Designing an antibody against SdhE

The site on SdhE, an FAD assembly factor from Alphaproteobacteria, mixes nonpolar helix side chains with charged residues and exposed backbone. A binder must cover the greasy parts without stripping water from polar groups it cannot pair with.

Target: MTDDLEAARKRLSYRAHHRGTKEMDLILGPFADLFLPGYDATKLARFEAVLDQSDADLLSWVTGQSPLGQGADIELLGEVVAFAHKGLAK

Starting antibody Fv: VH: EVQLVESGGGLVQPGGSLRLSCAASGFPVKYYEMHWVRQAPGKGLEWVASIIPISGETYYADSVKGRFTISADTSKNTAYLQMNSLRAEDTAVYYCARFVTIAVLPFFSAYWGQGTLVTVSS VL: DIQMTQSPSSLSASVGDRVTITCRASQSIDDGLAWYQQKPGKAPKLLIYSADKLQSGVPSRFSGSRSGTDFTLTISSLQPEDFATYYCQQYKFDLYTFGEGTKVEIK

This is the structural model for those sequences.
């Protein structure tokens, strides 16, 4: 159980750090480093769904150029957006 | 489409109170920094206050600290500025703004409301 | 606290002139500087962000540059619609300080 969670965190952390764009690596990588250690299995599955979004969509939401709430997990996407903004990751 | 609509401006006596509202549409305010900026008649822009609704962190200019309170009601998608102990020098057009900065990217964007006039006069 | 010293406070120019406006930050703000144009009765309009990046839809006659803590807005050939007041804004630190403004008037 604990090993399964740690394996999932490691896999999702790798995905967060290896997007296809520098912009999203610089946002999702540090987000994962900070928050994934505290996630349970349910929240890890939610984060995997965020990682399944395209980098173009994620960047558009982070910059506020597209409406947040046009997709799946508005709450978790919103947390990523807030983290990307100056000083919000506390 | 992002829109910010201020309301609640008006005439008030010195020492009085007034609450401004900034109704937002096109984005959920919970996850974005919301700001108030004012401009006294014939004067420049003065940053007043900001809130980060998800964390509740607030920041104030020294000129208003202790008298003004910024808040947000995320269920109504609205930011507020409660102004107490008003003075003549608080007379200004008050703008609501959404400023987006990304710590790791060379990016900045700004959306402004139309402004609402506050007049503090006997 | 960051102070933004903007100069000049006003200037007179003719259509076609090259106009230069400066802001100096009281300490390093890296590239965290925006330039705005404001016309009477209107909210400010973003022109330049990150010191030298042109906002979408803004004419290419507007440009920004940085040397240390000195920032410059340049209008290469002033047009009739460019008569307005211009402001810089720092956003590196939490208190998003504005410069005092520069009014550009017709000569």
């Amino acid at each position: 159980m604990t090993d399964d969670l740690e394996a999932a965190r490691k896999r999702l952390s790798y995905r967060a750090h290896h997007r296809g764009t520098k912009e999203m690596d610089l946002i999702l990588g540090p987000f994962a480093d900070l928050f994934l250690p505290g996630y349970d299995a349910t929240k890890l599955a939610r984060f995997e769904a965020v990682l399944d979004q395209s980098d173009a969509d994620l960047l558009s939401w982070v910059t506020g150029q597209s409406p947040l709430g046009q997709g799946a997990d508005i709450e978790l996407l919103g947390e990523v957006v807030a983290f990307a903004h100056k000083g919000l990751a506390k | 489409e992002v829109q910010l609509v201020e309301s609640g401006g008006g005439l008030v006596q010195p020492g009085g109170s007034l609450r401004l509202s900034c109704a937002a549409s096109g984005f959920p305010v919970k996850y974005y920094e919301m700001h108030w900026v004012r401009q006294a008649p014939g004067k420049g822009l003065e940053w007043v206050a900001s809130i980060i609704p998800i964390s509740g962190e607030t920041y104030y200019a020294d000129s208003v600290k202790g008298r003004f309170t910024i808040s947000a009601d995320t269920s109504k998608n609205t930011a507020y500025l409660q102004m107490n102990s008003l003075r003549a020098e608080d007379t200004a057009v008050y703008y609501c703004a959404r400023f987006v900065t990304i710590a790791v990217l060379p990016f900045f964007s700004a959306y402004w409301g139309q402004g609402t006039l506050v007049t503090v006069s006997s | 606290d960051i102070q933004m010293t903007q100069s000049p406070s006003s200037l007179s120019a003719s259509v076609g002139d090259r106009v230069t406006i400066t802001c100096r930050a009281s300490q390093s703000i890296d590239d965290g500087l925006a330039w705005y144009q404001q016309k009477p009765g209107k909210a400010p309009k973003l022109l330049i962000y990150s010191a030298d990046k042109l906002q979408s839809g803004v004419p290419s006659r507007f440009s920004g540059s940085r040397s240390g803590t000195d920032f410059t807005l340049t209008i290469s050939s002033l047009q009739p619609e460019d008569f307005a007041t211009y402001y810089c804004q720092q956003y590196k630190f939490d208190l998003y300080t504005f410069g005092e403004g520069t009014k550009v008037e017709i000569k």

Numbering runs sequentially along each chain, not by an antibody scheme. All structures and binding effects here are predicted by computation rather than measured. Each mutant is built on, and compared with, the best design so far, called the reference.

1. What follows from heavy-chain Tyr32 to Lys, Ile52 to Met and Glu57 to Gln? The mutant is predicted to be deleterious. Tyr32 hydrogen-bonds to the target's Trp61 backbone and lies against Gly64, Val81 and His85. Lysine bonds to the Val62 backbone instead and retains only the Val81 packing. New heavy-chain contacts with His85, including Met52's, apparently cannot compensate.

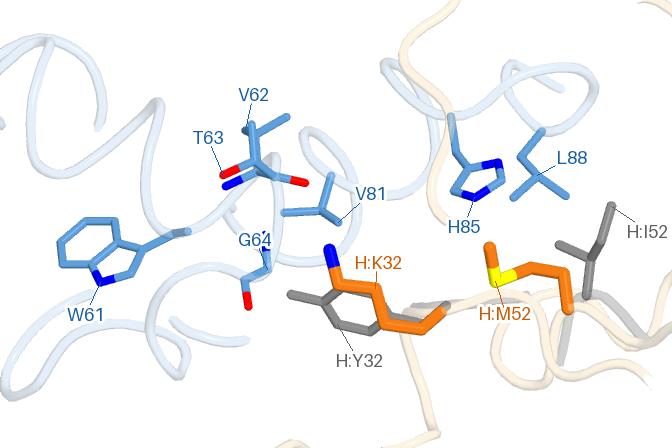
Heavy-chain Tyr32 to Lys and Ile52 to Met near target Val81, His85 and Leu88, with old side chains gray, new ones orange and target residues blue. Only one of the repeated predictions is pictured each time, with dashes for its possible hydrogen bonds; the description keeps to bonds found in a majority of the models.

2. What about heavy-chain Ile54 to Val and Val104 to Asp, with light-chain Phe93 to Lys? Together they are predicted to be deleterious. Positions 54 and 104 nearly let go of target Ala82 and Leu26, and position 93 loses its backbone bond to target Lys86. A carboxylate is probably a poor neighbor for leucine.

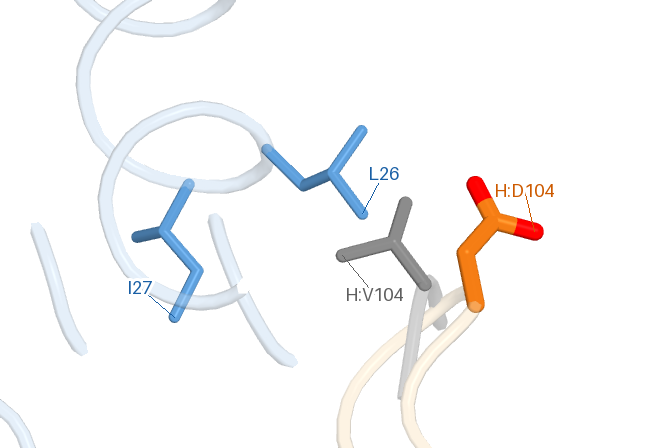
Heavy-chain Val104 to Asp beside target Leu26 and Ile27.

3. How do heavy-chain Val100 to Leu, Leu105 to Arg and Phe107 to Tyr fare? The predicted effect is strongly deleterious. The original residues cover target Thr63, His85 and Glu23. Arginine might seem suited to Glu23, but the mutant has no reliable modelled pose, leaving the cause open.

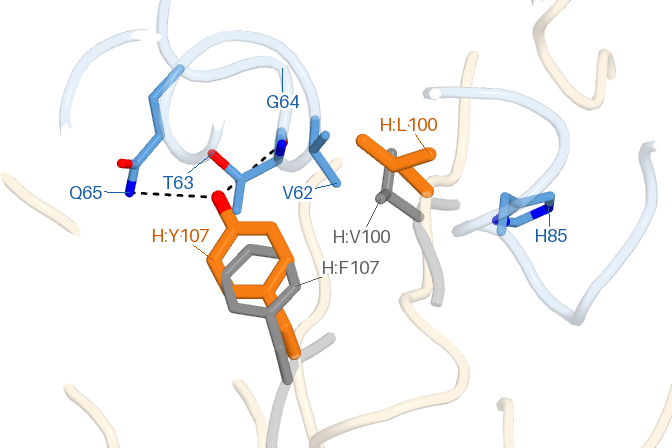
Heavy-chain Val100 to Leu and Phe107 to Tyr near target Thr63 and His85.

4. What happens with heavy-chain Tyr32 to Glu and Ala103 to Tyr, plus light-chain Tyr96 to Asp? This set is predicted to be deleterious. Glu32 only grazes target Val81 and His85, and heavy-chain Arg98 loses its bond to the target's Gly64 backbone. Tyr103 preserves a backbone bond to target Ala84, while position 96 had little contact to lose, so suspicion falls on the missing ring at 32.

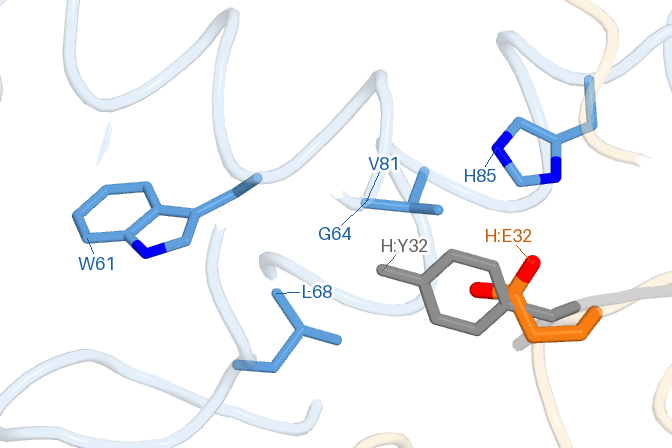
Heavy-chain Tyr32 to Glu near target Trp61, Val81 and His85.

5. What does heavy-chain Tyr32 to Thr do alone? It is predicted to be severely deleterious. No dependable pose remains. Threonine has a hydroxyl too, but is presumably too short to span the target surface from Trp61 to His85.

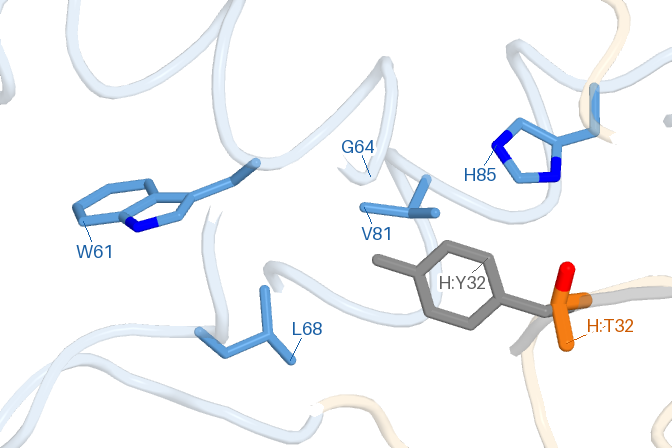
Heavy-chain Tyr32 to Thr near target Trp61, Val81 and His85.

6. And heavy-chain Val100 to Ile alone? This change is predicted to be beneficial, and the mutant becomes the reference. Isoleucine meets the same target residues, Thr63 and His85, although heavy-chain Arg98 loses its Gly64 bond. The extra carbon probably fills the space better while preserving valine's branched shape.

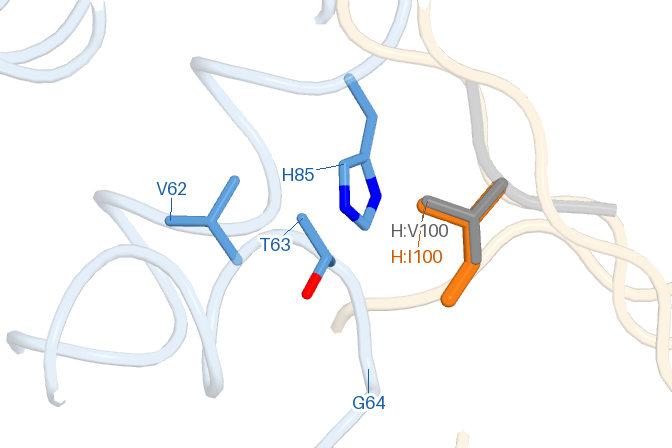
Heavy-chain Val100 to Ile beside target Thr63 and His85.

7. What comes of heavy-chain Tyr32 to Phe, Glu57 to Ile and Ile102 to Val? The prediction is neutral, so the reference stays. Phe32 keeps target Val81 and His85 and adds Leu68, whereas Val102 keeps Val62 and Ala84 but gives up Thr63. Gain and loss may cancel; position 57 remains clear of the target.

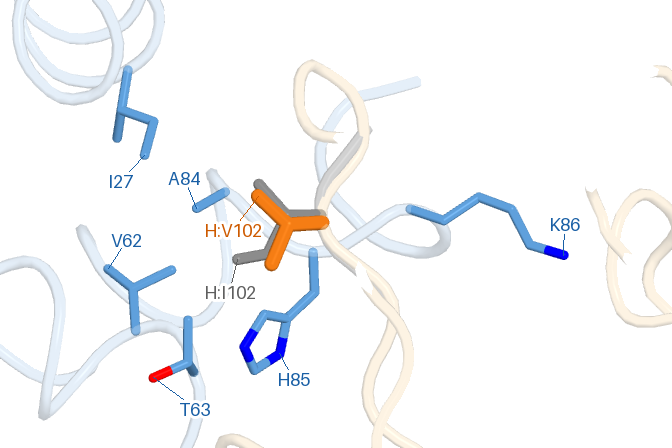
Heavy-chain Ile102 to Val near target Val62, Thr63 and Ala84.

8. How does heavy-chain Tyr32 to Phe fare alongside Tyr31 to Lys and Glu57 to Asp? This combination is predicted to be strongly deleterious. Its pose is uncertain. Since Phe32 was just tolerated, a likelier cause is removing the Tyr31 ring from target Leu68 and Gly78.

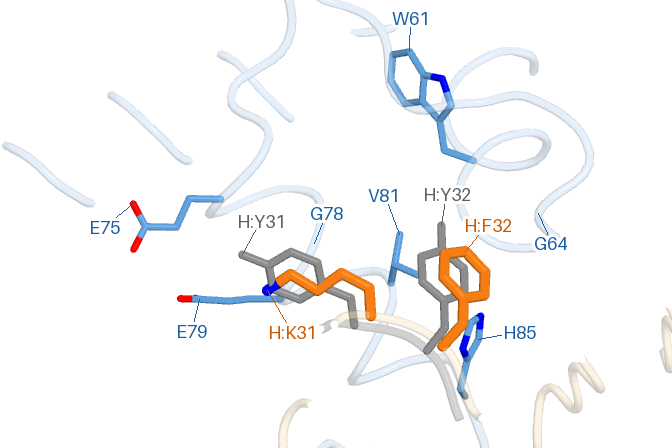
Heavy-chain Tyr31 to Lys and Tyr32 to Phe near target Gly78, Val81 and His85.

9. What results from heavy-chain Ile52 to Leu, Ala103 to Pro and Phe107 to Tyr? The trio is predicted to be beneficial and becomes the reference. Tyr107 still rests on target Thr63 and adds a hydrogen bond to its backbone. Proline, lacking an amide hydrogen, forfeits the backbone bond to target Ala84 but may stiffen the loop. Leu52 makes no lasting contact, and no change can be credited alone.

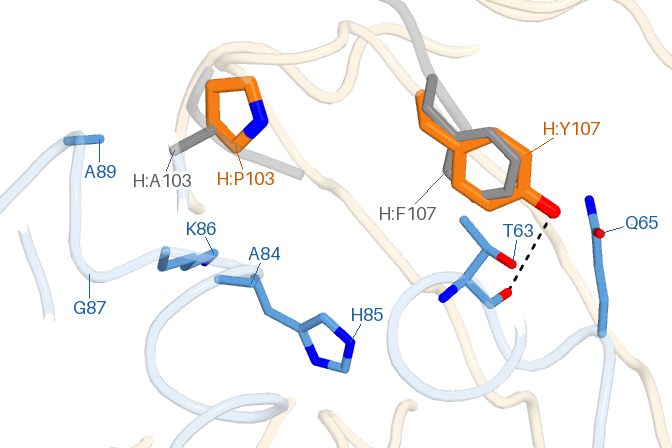
Heavy-chain Ala103 to Pro and Phe107 to Tyr near target Thr63, Ala84 and His85.

10. What about heavy-chain Tyr31 to Ser, Tyr32 to Met and Val104 to Ile? They are predicted to be deleterious. Ser31 keeps target Gly78 but loses Leu68, and Met32 leaves Val81 and His85. Ile104 still meets target Leu26, so the lost rings seem the likelier explanation.

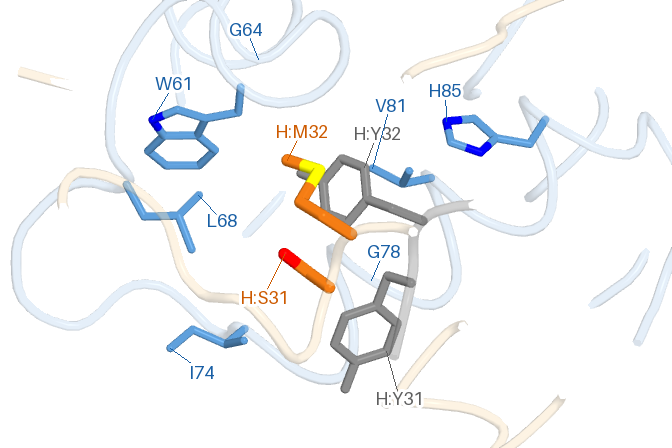
Heavy-chain Tyr31 to Ser and Tyr32 to Met near target Leu68, Gly78 and Val81.

11. What is the effect of heavy-chain Ile102 to Leu, Pro103 to Glu and Val104 to Thr? A large deleterious effect is predicted. Glu103 restores the backbone bond to target Ala84, but Leu102 loses Thr63, and Thr104 trades packing on Leu26 for a bond to its backbone. Added hydrogen bonds may not repay the lost nonpolar contact and loop rigidity.

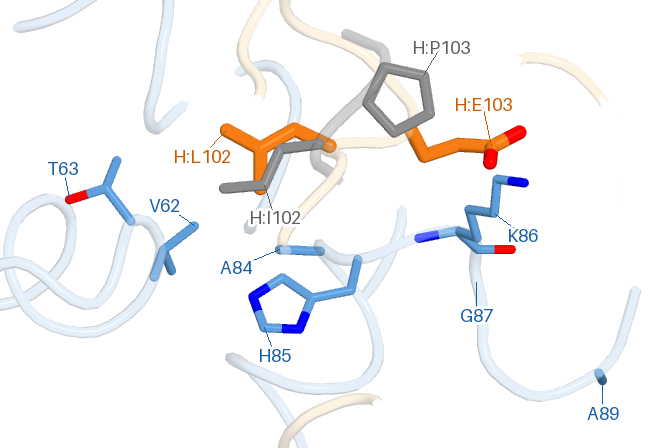
Heavy-chain Ile102 to Leu and Pro103 to Glu near target Val62, Ala84 and His85.

12. How do heavy-chain Tyr32 to Phe, Thr101 to Lys and Ile102 to Val perform? The result is predicted to be beneficial, making this the reference. Phe32 again gains target Leu68 and Val102 sheds Thr63, along with His85, while heavy-chain Leu52 and Leu105 now reach target Lys86 and Leu59. Lys101 only brushes the target. Mutant 7 shared two of these changes, so Lys101 or the different background may matter.

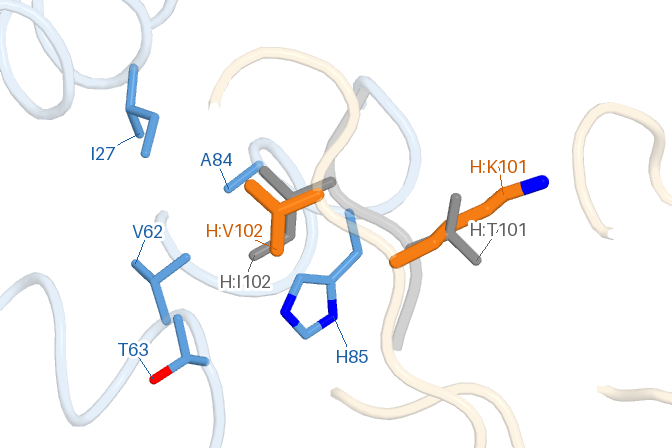
Heavy-chain Ile102 to Val and Thr101 to Lys near target Val62, Ala84 and His85.

13. What follows from heavy-chain Pro28 to Ser and Tyr107 to Gln, with light-chain Asp94 to Glu? The mutant is predicted to be strongly deleterious. Ser28 leaves target Leu68, and Glu94 loses aspartate's salt bridge with target Lys86 despite the identical charge, suggesting that length matters. Gln107 still touches target Thr63, though without a ring.

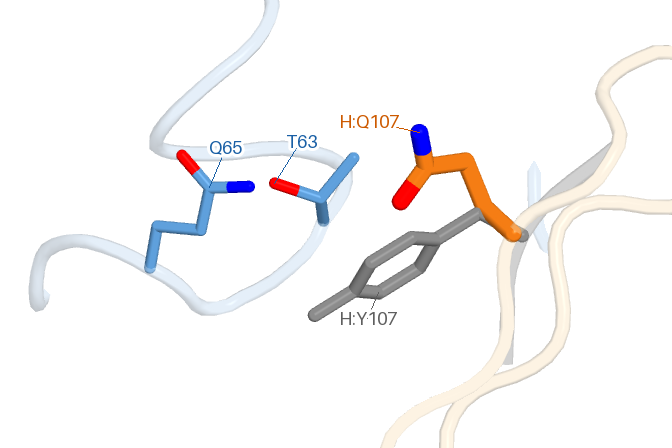
Heavy-chain Tyr107 to Gln beside target Thr63 and Gln65.

14. What about heavy-chain Pro53 to Ala, Glu57 to Asp and Tyr107 to Phe? These are predicted to be neutral and are not kept. Positions 53 and 57 make little or no contact, and either ring at 107 covers target Thr63. The tyrosine's hydrogen bond is absent from this reference, so its hydroxyl appears dispensable.

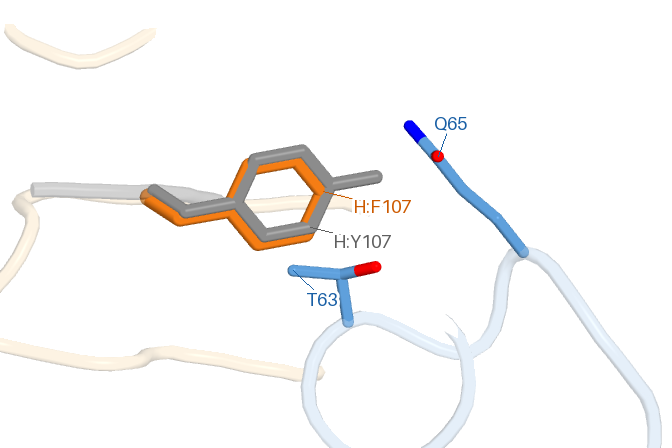
Heavy-chain Tyr107 to Phe beside target Thr63 and Gln65.

15. What comes of heavy-chain Ile100 to Lys and Val104 to Ile, plus light-chain Asp94 to Glu? The predicted outcome is deleterious. Lys100 keeps target Thr63 but swaps His85 packing for a bond to the Val81 backbone, while Ile104 stays on Leu26. Glu94 again misses target Lys86, which gains heavy-chain Glu57 as a partner. Placing a charge among packed side chains probably costs too.

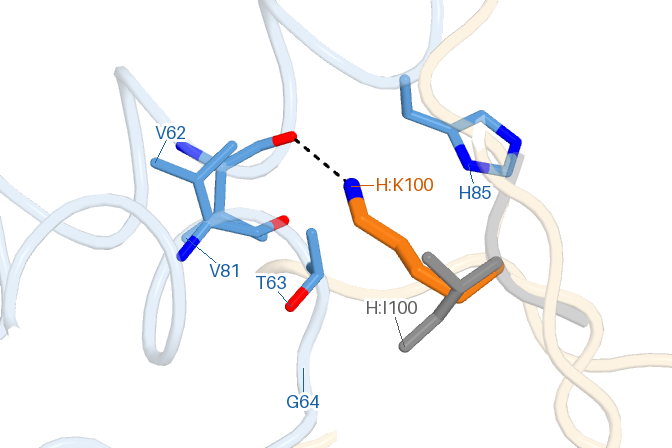
Heavy-chain Ile100 to Lys near target Thr63, Val81 and His85.

16. How do heavy-chain Tyr59 to Val, Val104 to Phe and Leu105 to Tyr fare? They are predicted to be severely deleterious. Phe104 adds target Ile27 to Leu26, Tyr105 keeps Glu23 and Leu59, and position 59 loses only a faint contact. However, heavy-chain Val102 leaves target Val62, and heavy-chain Glu33 loses its salt bridge to Lys86 as Glu57 gains one. The bulkier rings may displace the loop.

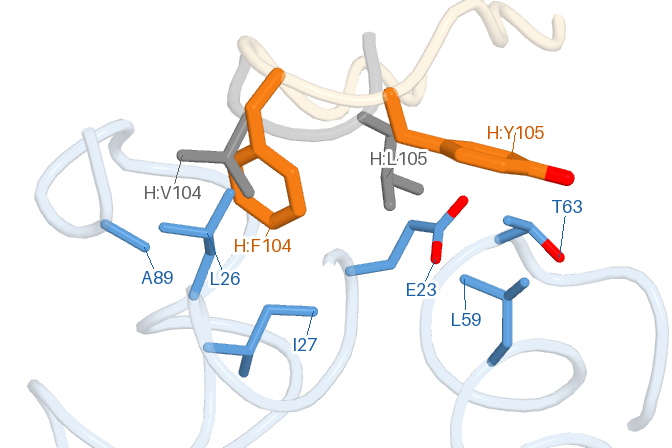
Heavy-chain Val104 to Phe and Leu105 to Tyr near target Glu23, Leu26, Ile27 and Leu59.

17. What happens with heavy-chain Leu52 to Met, Leu105 to Asp and Ser109 to Pro? The prediction is strongly deleterious. No trustworthy pose emerges. Aspartate would put negative charge where leucine meets target Glu23 and Leu59, though proline could also distort the loop.

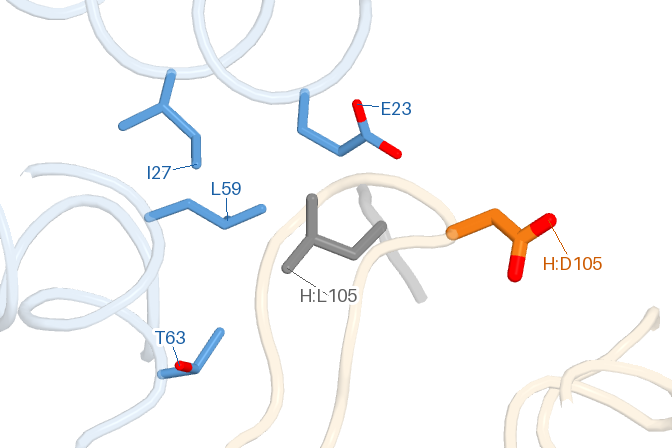
Heavy-chain Leu105 to Asp near target Glu23 and Leu59.

18. And heavy-chain Tyr31 to Lys, Ile54 to Asn and Leu105 to Tyr? These changes are predicted to be strongly deleterious. The pose is again unresolved. Ile54 makes little contact, so losing Tyr31 from target Leu68 and Gly78, or Leu105 from Glu23 and Leu59, seems more likely responsible.

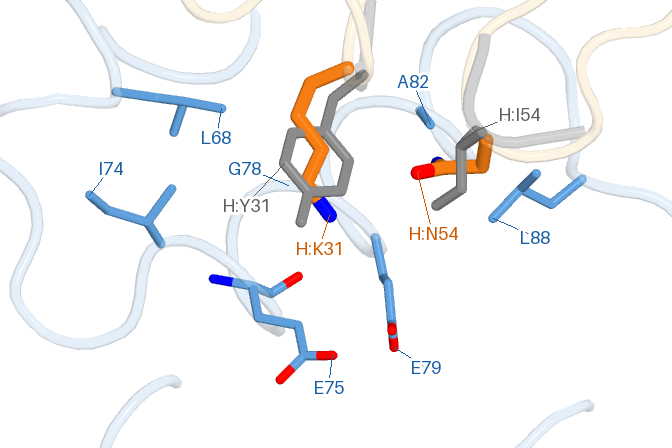
Heavy-chain Tyr31 to Lys and Ile54 to Asn, overlaid on the reference's pose, near target Leu68, Gly78 and Ala82.

Mutant 12 is the best overall, predicted to bind far better than the start, with a confidently modelled interface. It carries heavy-chain Phe32, Leu52, Ile100, Lys101, Val102, Pro103 and Tyr107, and the original light chain.

Final design: VH: EVQLVESGGGLVQPGGSLRLSCAASGFPVKYFEMHWVRQAPGKGLEWVASILPISGETYYADSVKGRFTISADTSKNTAYLQMNSLRAEDTAVYYCARFIKVPVLPYFSAYWGQGTLVTVSS VL: DIQMTQSPSSLSASVGDRVTITCRASQSIDDGLAWYQQKPGKAPKLLIYSADKLQSGVPSRFSGSRSGTDFTLTISSLQPEDFATYYCQQYKFDLYTFGEGTKVEIK

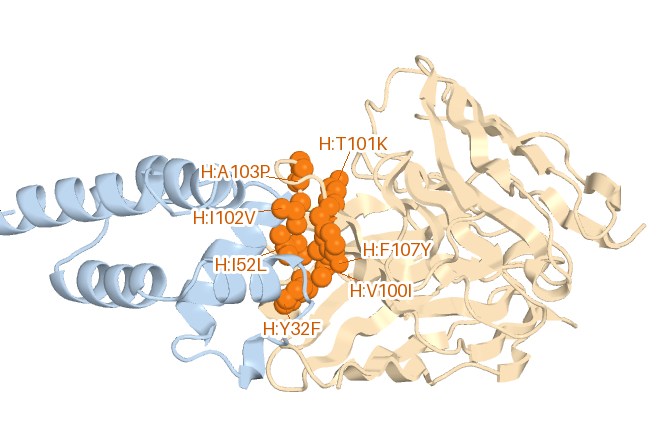
The final complex, with the target pale blue, the binder pale orange and side chains that differ from the start as orange spheres.

The predictions favor close nonpolar packing with a few well-placed charges. On the heavy chain, they favor Pro28 and Tyr31 against target Leu68, an aromatic ring at 32 over Val81 and His85, isoleucine at 100 against Thr63 and His85, and phenylalanine or tyrosine at 107 on Thr63. Aliphatic side chains suit the rest of that loop's contacts: valine or isoleucine at 102 on target Val62 and Ala84, Val104 on Leu26, and Leu105 on Glu23 and Leu59. Target Lys86 pairs with heavy-chain Glu33 and light-chain Asp94.

They disfavor removing the rings at heavy-chain 31 and 32, putting charges at 100, 104 or 105, adding rings at 104 or 105, and lengthening light-chain Asp94. Only the conclusions for heavy-chain 32 and 100 have support from single changes; the rest are inferred from combinations.